Target, peptide methionine sulfoxide reductase MsrB: MAQTPRKVQLSDEEWRRRLSPEEYRVAREGGTEPAFTGRYWDHKEEGVYRCVCCGTPLFSSETKYDSGTGWPSFWAPIEEANVAYREDRSLLMRRTEVLCAACDAHLGHVFDDGPPPTGRRYCMNSAALRFSPGPPPG

Starting antibody Fv, numbered sequentially along each chain: VH: EVQLQQSGAELVKPGASVKLSCKASGYSLTDSLIHWVKQRPGRGLEWIGRIAYPNGSTKYNEKFKSKATLTVDKPSSTAYMQLSSLTSEDSAVYYCARHIGSEDGSYFYWGQGTTLTVSS VL: QAVVTQESALTTSPGETVTLTCRSSTGAVTAGQGANWVQEKPDHLFTGLIGGTSNRVPGVPARFSGSLIGNKAALTITGAQTEDEAIYFCALRYNGLWVFGGGTKLTVL

Computed backbone of the complex, before any changes:
């Protein structure tokens, strides 16, 4: 049984004060940044991508790859317990939303067309992530 | 319908430079990559590189790094490729292709091509 | 440098199913390489067919499908038509760089 991360819950007003308008629109209101416009779709530096809201480590550069979609893409989270999943049936399609397990930030969606070893593609919004350079913690 | 209009055929001398253009008609390229591809008879297709229209970020095939320079002009919705120090090996048809991002994958819409002839 | 290899030519008949393949010199083709298929018809008319291994470009006929078969990317035309006579290129992505195959000339007789 994986350990659940600690919860981070703030009011909408507190999140608005901490986040830029675009970060809030994406991470708290469930928006999607336009393809190829975000900070990280072509970012190659070694490090850790954290939740923009609460700082929870979500993805390692080690699992990042160029999917060609226009969004930063990963084949696995840094720790499975740090993400949560929810069914999204909007837009006449079934998609699996990915959320930060600690603060429920909207991150993006996960698909089954990713590379080995997992076969999964975590298609994330840059606006929901903040990059910390350096080797991921051991 | 996505329309990419490429500049007209060029006849140039060895050693010169040429600047080829790729213009979107009726659309903004703000969420796109523009790729450039070389086609020579019997030689297939070679990917040259791409430029991200929103921020000018480029990536090149190593073979073309010293030959091609990719730029964008946002007000005119136009991408450019400059080819320098031309030789007969640069004679080819050059395509631009608009790379459309999508959560379901990505795909390309192609321009009509520009024929470049390098001849003394 | 990776090399992408396709059949040089294939022949089919109207109504038959034909499969074109796309092999990587670096090993098995993966979904993450985002196989793209493009059709070239006379006068340099290029039409994208498939992106991301299996996503049909909007407006492309349903008879075109993309997949991974064995260690290769594949384009399958189910119920080939005479207008499908063309050259078909595949491209694979390697760390953000694209490599095209040599193209397959498909003849429909």
């Amino acid at each position: 049984m994986a350990q659940t991360p600690r919860k981070v819950q703030l009011s909408d007003e507190e999140w608005r004060r901490r986040l830029s308008p675009e970060e809030y629109r994406v991470a708290r209101e469930g928006g999607t940044e336009p393809a190829f416009t975000g900070r990280y779709w072509d970012h190659k530096e070694e490090g850790v991508y954290r939740c923009v809201c609460c700082g929870t480590p979500l993805f390692s550069s080690e699992t990042k790859y160029d999917s060609g979609t226009g969004w930063p893409s990963f084949w696995a989270p840094i720790e499975e317990a740090n993400v949560a999943y929810r069914e999204d049936r909007s837009l006449l399609m079934r998609r699996t939303e990915v959320l930060c397990a600690a603060c429920d930030a909207h991150l993006g969606h996960v698909f089954d067309d990713g590379p080995p070893p997992t076969g999964r593609r975590y298609c994330m919004n840059s606006a929901a992530l903040r990059f910390s350079p350096g080797p991921p913690p051991g | 319908e996505v329309q990419l209009q490429q500049s007209g055929a060029e006849l140039v001398k060895p050693g010169a430079s040429v600047k080829l253009s790729c213009k979107a008609s009726g659309y903004s390229l703000t969420d796109s990559l523009i790729h450039w591809v070389k086609q020579r008879p019997g030689r297939g297709l070679e990917w040259i590189g791409r430029i991200a229209y929103p921020n000018g970020s480029t990536k090149y095939n190593e073979k073309f790094k010293s030959k091609a320079t990719l730029t964008v002009d946002k007000p005119s919705s136009t991408a450019y490729m400059q080819l320098s120090s031309l030789t007969s090996e640069d004679s080819a048809v050059y395509y631009c292709a608009r790379h459309i991002g999508s959560e379901d994958g990505s795909y390309f819409y192609w321009g009509q091509g520009t024929t470049l002839t390098v001849s003394s | 440098q990776a090399v992408v290899t396709q059949e040089s030519a294939l022949t089919t008949s109207p109504g038959e199913t034909v499969t074109l393949t796309c092999r990587s010199s670096t090993g098995a083709v993966t979904a993450g390489q985002g196989a793209n298929w493009v059709q070239e018809k006379p006068d340099h008319l290029f039409t994208g067919l498939i992106g991301g291994t299996s996503n049909r470009v909007p407006g492309v006929p349903a008879r075109f499908s993309g997949s991974l078969i064995g260690n290769k990317a594949a384009l399958t035309i189910t119920g080939a038509q005479t207008e499908d006579e063309a050259i078909y290129f595949c491209a694979l992505r390697y760390n953000g760089l694209w490599v095209f195959g040599g193209g397959t000339k498909l003849t429909v007789l």

All structures and binding changes described here are computed predictions, not laboratory measurements.

## Design 1

Heavy Ser57→Ile with light Arg93→Tyr gives a poorer predicted binder than the starting antibody, which remains the running best. Ile57 cannot keep serine's hydrogen bond to target Asp42. Tyr93 hydrogen-bonds to target Asp66 but lacks arginine's salt bridge and its bonds to the target backbone. Either loss could be responsible.

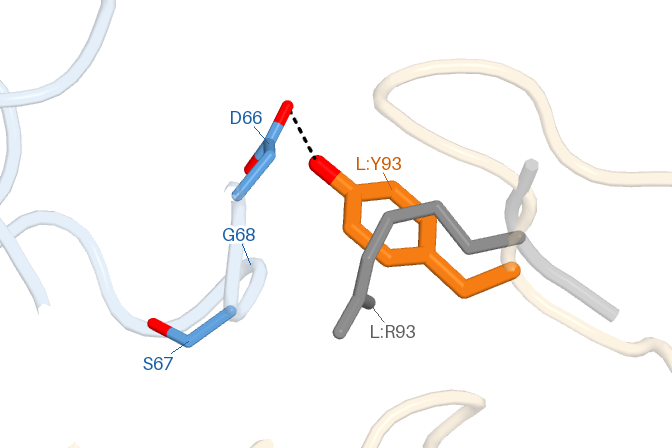
Light Arg93→Tyr beside target Asp66, Ser67 and Gly68, with the old side chain gray, the new one orange and target residues blue. Here and below, any dashes link polar atoms that lie close in one sampled model; the text goes by what most predictions agree on, which may be fewer bonds.

## Design 2

With heavy Ile100→Leu and light Gly96→Ser, predicted binding is essentially unchanged, and neither is kept. Leu100, like isoleucine, only grazes target Phe36. Ser96 adds a hydrogen bond to target Asp66, perhaps offset by heavy Ser106 losing its bond to target Gly68.

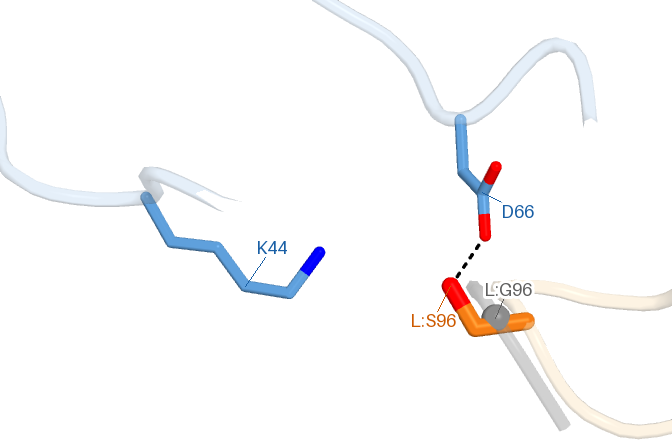
Light Gly96→Ser with target Lys44 and Asp66.

## Design 3

Heavy Ser57→Arg, light Asn95→Asp and light Gly96→Tyr bring a predicted gain and become the running best. Arg57 replaces a hydrogen bond to target Asp42 with a salt bridge and reaches the Gly38 backbone, while heavy Arg50 also pairs with Asp42. Asp95 forms a salt bridge with target Lys44, where asparagine had no stable contact. Tyr96 lies against target Asp42, Lys44 and Asp66, a surface glycine left largely uncovered. Matched charges and added packing probably help, but their shares cannot be separated.

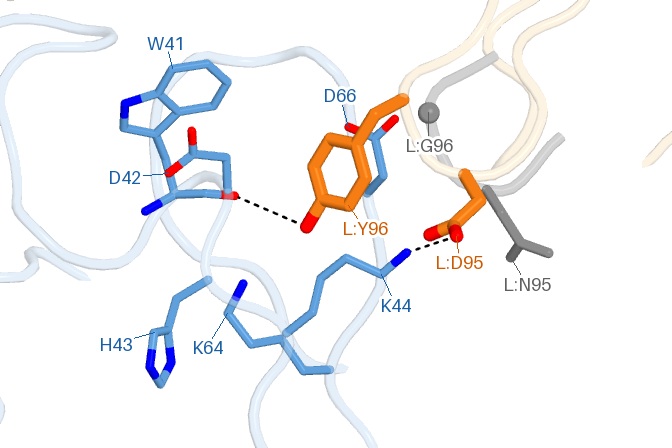
Light Gly96→Tyr and Asn95→Asp near target Trp41, Asp42, Lys44 and Asp66.

## Design 4

Predicted binding is improved by heavy Asp31→Asn and heavy Ser106→Asn, and both carry forward. Position 31 sheds a negative charge but stays marginal to target Ala35 and Phe36. Where Ser106 bonded to the target Gly68 backbone, the longer Asn106 bonds to that of Ser67 and rests against Gly68. Neither mutation can be credited alone.

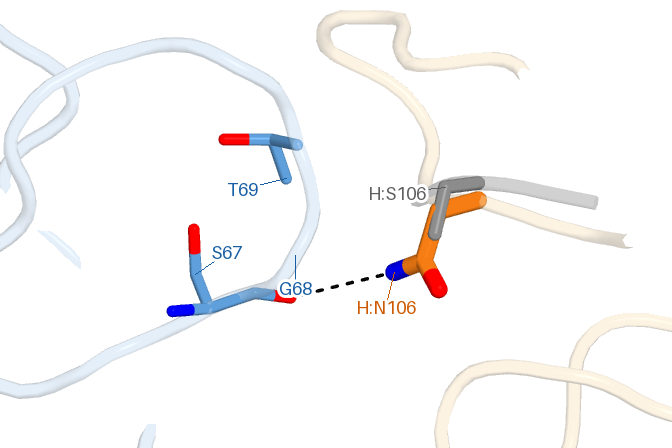
Heavy Ser106→Asn alongside target Ser67, Gly68 and Thr69.

## Design 5

Heavy Ser32→Val, heavy Lys59→Trp and light Arg93→His make the antibody much less likely to bind, by the model, and are dropped. Position 32 stays peripheral. Trp59 removes a like-charge approach to target Lys44 and contacts Trp41, but its neighbor, heavy Arg50, loses the Asp42 salt bridge. His93 keeps only a hydrogen bond to target Asp66. The new rings may disturb this polar network.

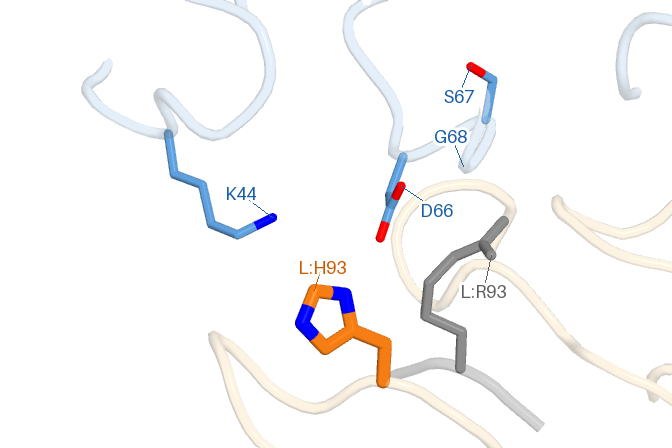
Light Arg93→His with target Lys44, Asp66, Ser67 and Gly68.

## Design 6

The predicted effect of heavy Arg50→Lys, heavy Asn106→Thr and light Arg93→Ser is neutral, so the running best stands. Lys50 gives up the salt bridge to target Asp42 and most contact with Trp41. Thr106 still meets target Gly68 but loses the Ser67 bond, and Ser93 trades the Asp66 salt bridge for a hydrogen bond. These salt bridges appear dispensable here, so their loss alone is unlikely to explain design 5.

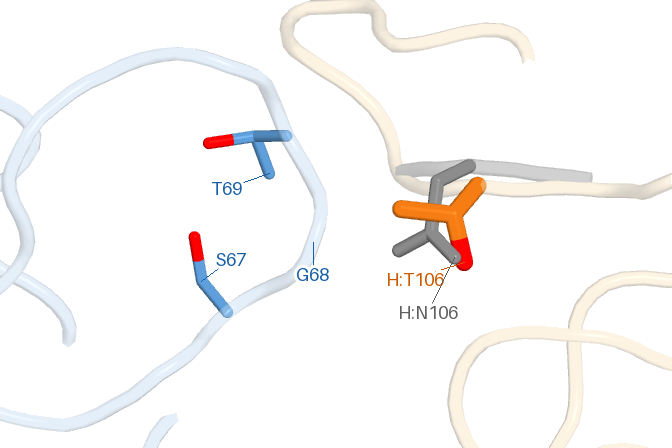
Heavy Asn106→Thr next to target Ser67, Gly68 and Thr69.

## Design 7

Heavy Glu103→Pro and light Asp95→Asn cause a large predicted loss and are discarded. Glu103 pairs with target Arg95, hydrogen-bonds to His109 and lies against Trp71 and Phe111. Of these, proline retains only Trp71, although the backbone bond to target Arg121 survives. Light Asn95 reduces the target Lys44 salt bridge to a hydrogen bond. Removing both acids from basic partners is a likely cause.

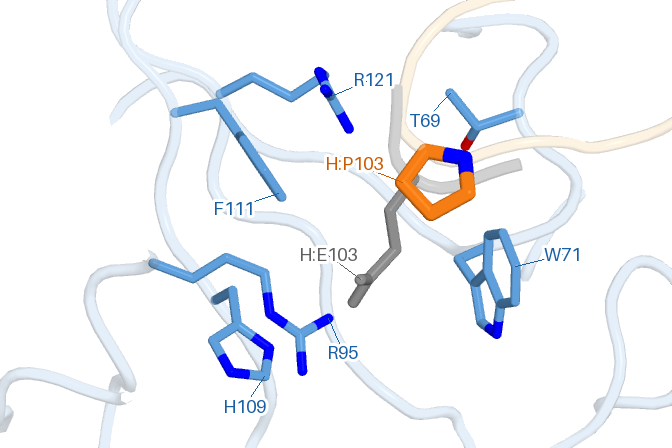
Heavy Glu103→Pro among target Trp71, Arg95, His109, Phe111 and Arg121.

## Design 8

Heavy Tyr53→Phe with light Trp98→Leu yields a better predicted binder, the new running best. Neither position has a stable target contact before or after, and light Arg93 even loses a bond to the target Asp66 backbone. The contacts do not explain this result.

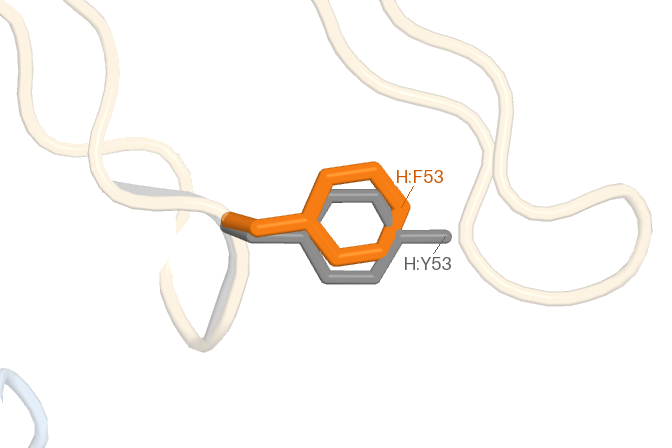
Heavy Tyr53→Phe, with no target residue close enough to draw.

## Design 9

Predicted binding is sharply reduced by heavy Ser102→Asp and light Thr30→Arg, and neither is retained. Asp102 keeps the main-chain bond to target Thr69 but adds a charge with no partner. Arg30 abandons threonine's contact with target Pro116, and light Ala31 loses Gly114. Either the unpaired acid or the loosened hold on this target loop may be costly.

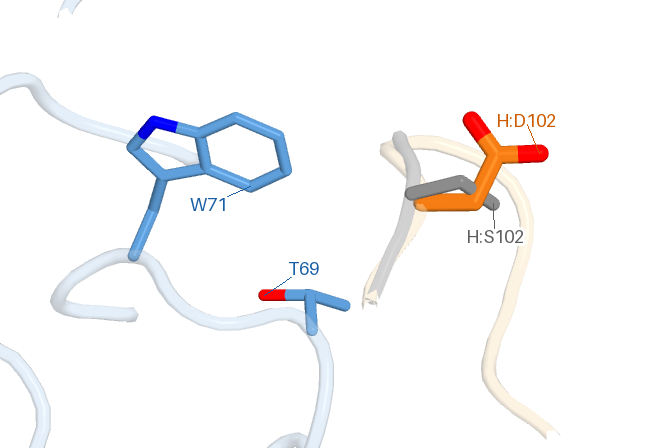
Heavy Ser102→Asp with target Thr69 and Trp71.

## Design 10

Heavy Ser32→Ala, heavy Ser102→Arg and light Tyr96→Asn produce no clear predicted change and are set aside. Position 32 still skims target Phe36, and Arg102 preserves the Thr69 bond, which needs no particular side chain. Asn96 loses tyrosine's contacts with target Lys44 and Lys64 but adds a hydrogen bond to Asp66, suggesting that a polar group can substitute for the ring.

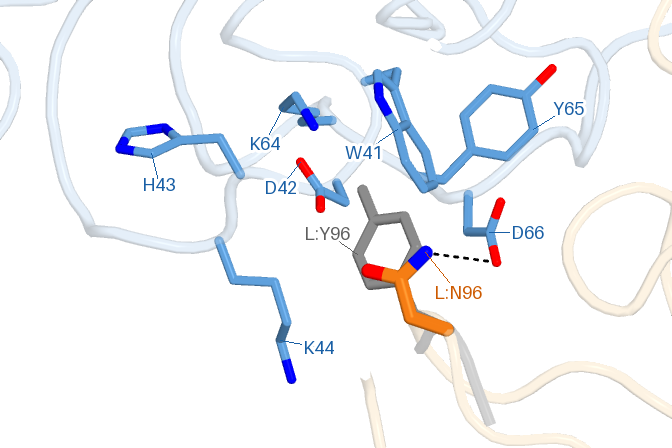
Light Tyr96→Asn near target Asp42, Lys44, Lys64 and Asp66.

## Design 11

Heavy Ala52→Glu plus light Arg93→Phe is a far poorer predicted binder, leaving the running best in place. Glu52 hydrogen-bonds to target Trp41, which alanine only brushed, but brings a negative charge near Asp42; heavy Arg57 also loses its Gly38 bond. Phe93 has no polar group to offer target Asp66 or Ser67. Repulsion and lost polar contacts may both contribute.

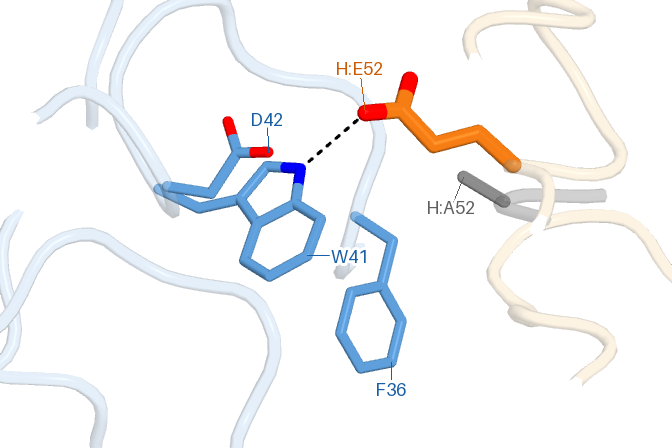
Heavy Ala52→Glu beside target Phe36, Trp41 and Asp42.

## Design 12

For heavy Ser32→Asn and heavy Gly101→Gln, the predicted effect is strongly negative, and both are dropped. Asn32 loses serine's faint contact with target Phe36. Gln101 presses against target Ala35, Phe36 and Trp71, while heavy His99, Ser102 and Glu103 lose contacts with target Gly68, Thr69 and Trp71, respectively. A side chain in place of glycine may push CDR-H3 out of position.

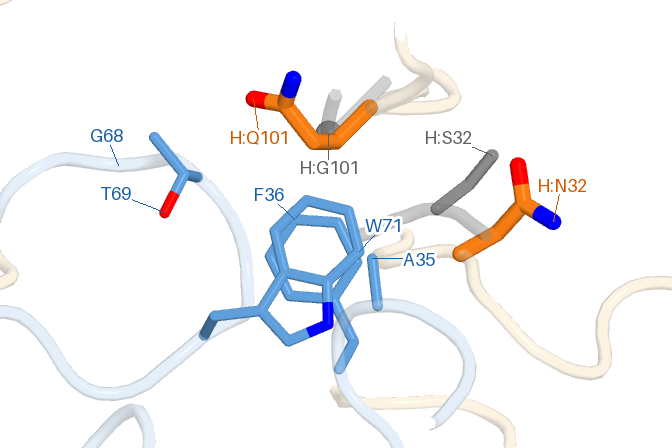
Heavy Gly101→Gln and Ser32→Asn with target Ala35, Phe36, Gly68, Thr69 and Trp71.

## Design 13

Heavy Arg57→Glu and light Arg93→Tyr lead to a steep predicted loss and are not kept. Glu57 turns the salt bridge with target Asp42 into a like-charge encounter and forfeits the Gly38 bond. Tyr93 scarcely reaches target Asp66, and light Tyr96 loses its main-chain bond to that residue. As in design 11, an acid near Asp42 accompanies a ring at light 93, so their effects remain entangled.

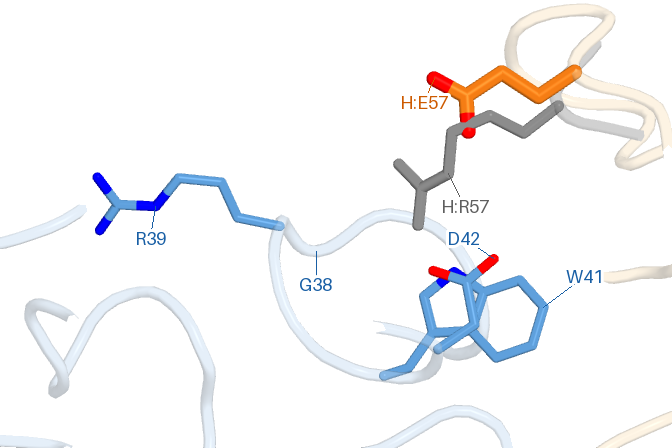
Heavy Arg57→Glu near target Gly38, Arg39, Trp41 and Asp42.

## Design 14

Heavy Pro54→Gly and heavy Asn106→Ser leave predicted binding about level, and the running best holds. Gly54 loses proline's contact with target Thr37, and Ser106 lacks asparagine's bonds to the Ser67 and Gly68 backbone. Light Arg93 regains a bond to target Asp66, possibly compensating. This reversion cautions against crediting design 4 to Asn106.

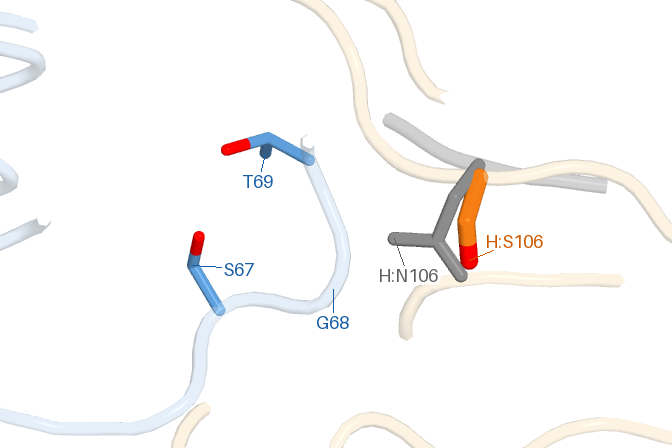
Heavy Asn106→Ser with target Ser67, Gly68 and Thr69.

## Design 15

With heavy Ser32→Tyr and heavy Asn55→Phe, the antibody is about equally likely to bind, by the model, and neither is adopted. Like their predecessors, Tyr32 only grazes target Phe36 and Phe55 only grazes Thr37. Heavy Asn31 and Arg57 gain contacts while heavy Pro54 and Ser102 lose some, apparently an even exchange.

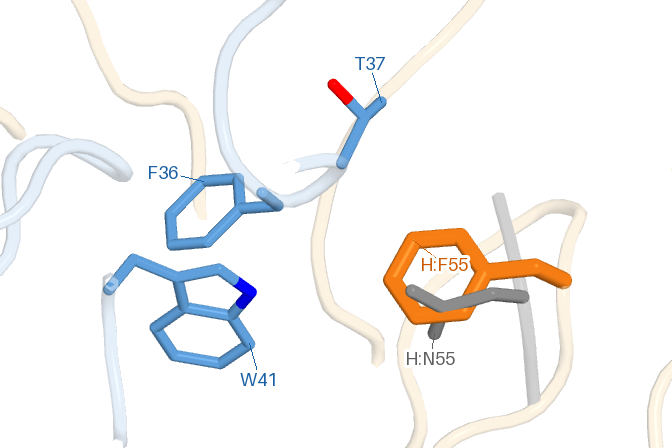
Heavy Asn55→Phe near target Phe36, Thr37 and Trp41.

## Final design

Design 8 is the best overall, a far better predicted binder than the start, with a confidently modelled interface. It carries heavy Asp31→Asn, Tyr53→Phe, Ser57→Arg and Ser106→Asn, and light Asn95→Asp, Gly96→Tyr and Trp98→Leu.

Final sequence: VH: EVQLQQSGAELVKPGASVKLSCKASGYSLTNSLIHWVKQRPGRGLEWIGRIAFPNGRTKYNEKFKSKATLTVDKPSSTAYMQLSSLTSEDSAVYYCARHIGSEDGNYFYWGQGTTLTVSS VL: QAVVTQESALTTSPGETVTLTCRSSTGAVTAGQGANWVQEKPDHLFTGLIGGTSNRVPGVPARFSGSLIGNKAALTITGAQTEDEAIYFCALRYDYLLVFGGGTKLTVL

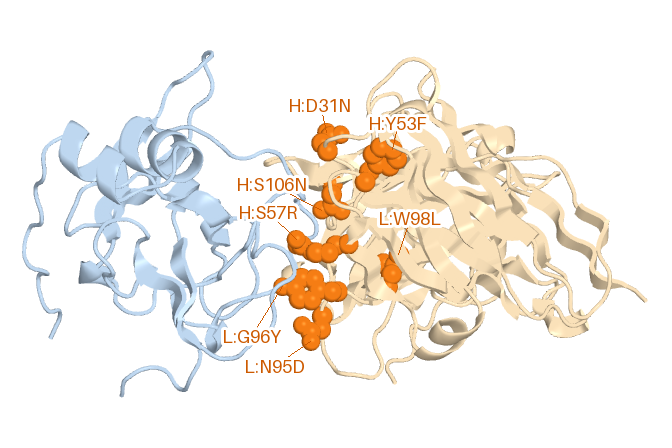
The final complex, target pale blue and binder pale orange, with side chains that differ from the start as orange spheres.

Although no mutation is tested alone, the predictions favor matched charges: heavy Arg57 at target Asp42, light Asp95 at target Lys44, and heavy Glu103 at target Arg95. Nonpolar contact comes from heavy Leu33 on target Phe36 and Trp41, and from small residues at light 30 and 31 on target Gly114 to Pro116. Heavy His99 and Asn106 bond to the target backbone around Gly68. Target Asp66 suits a hydrogen-bond donor at light 93 (arginine or serine), with tyrosine or asparagine at light 96.

The predictions argue against acids near target Asp42, rings at light 93, bulk at heavy 101, and removing the acids at heavy 103 and light 95. Heavy Asp102 combined with light Arg30 is also best avoided.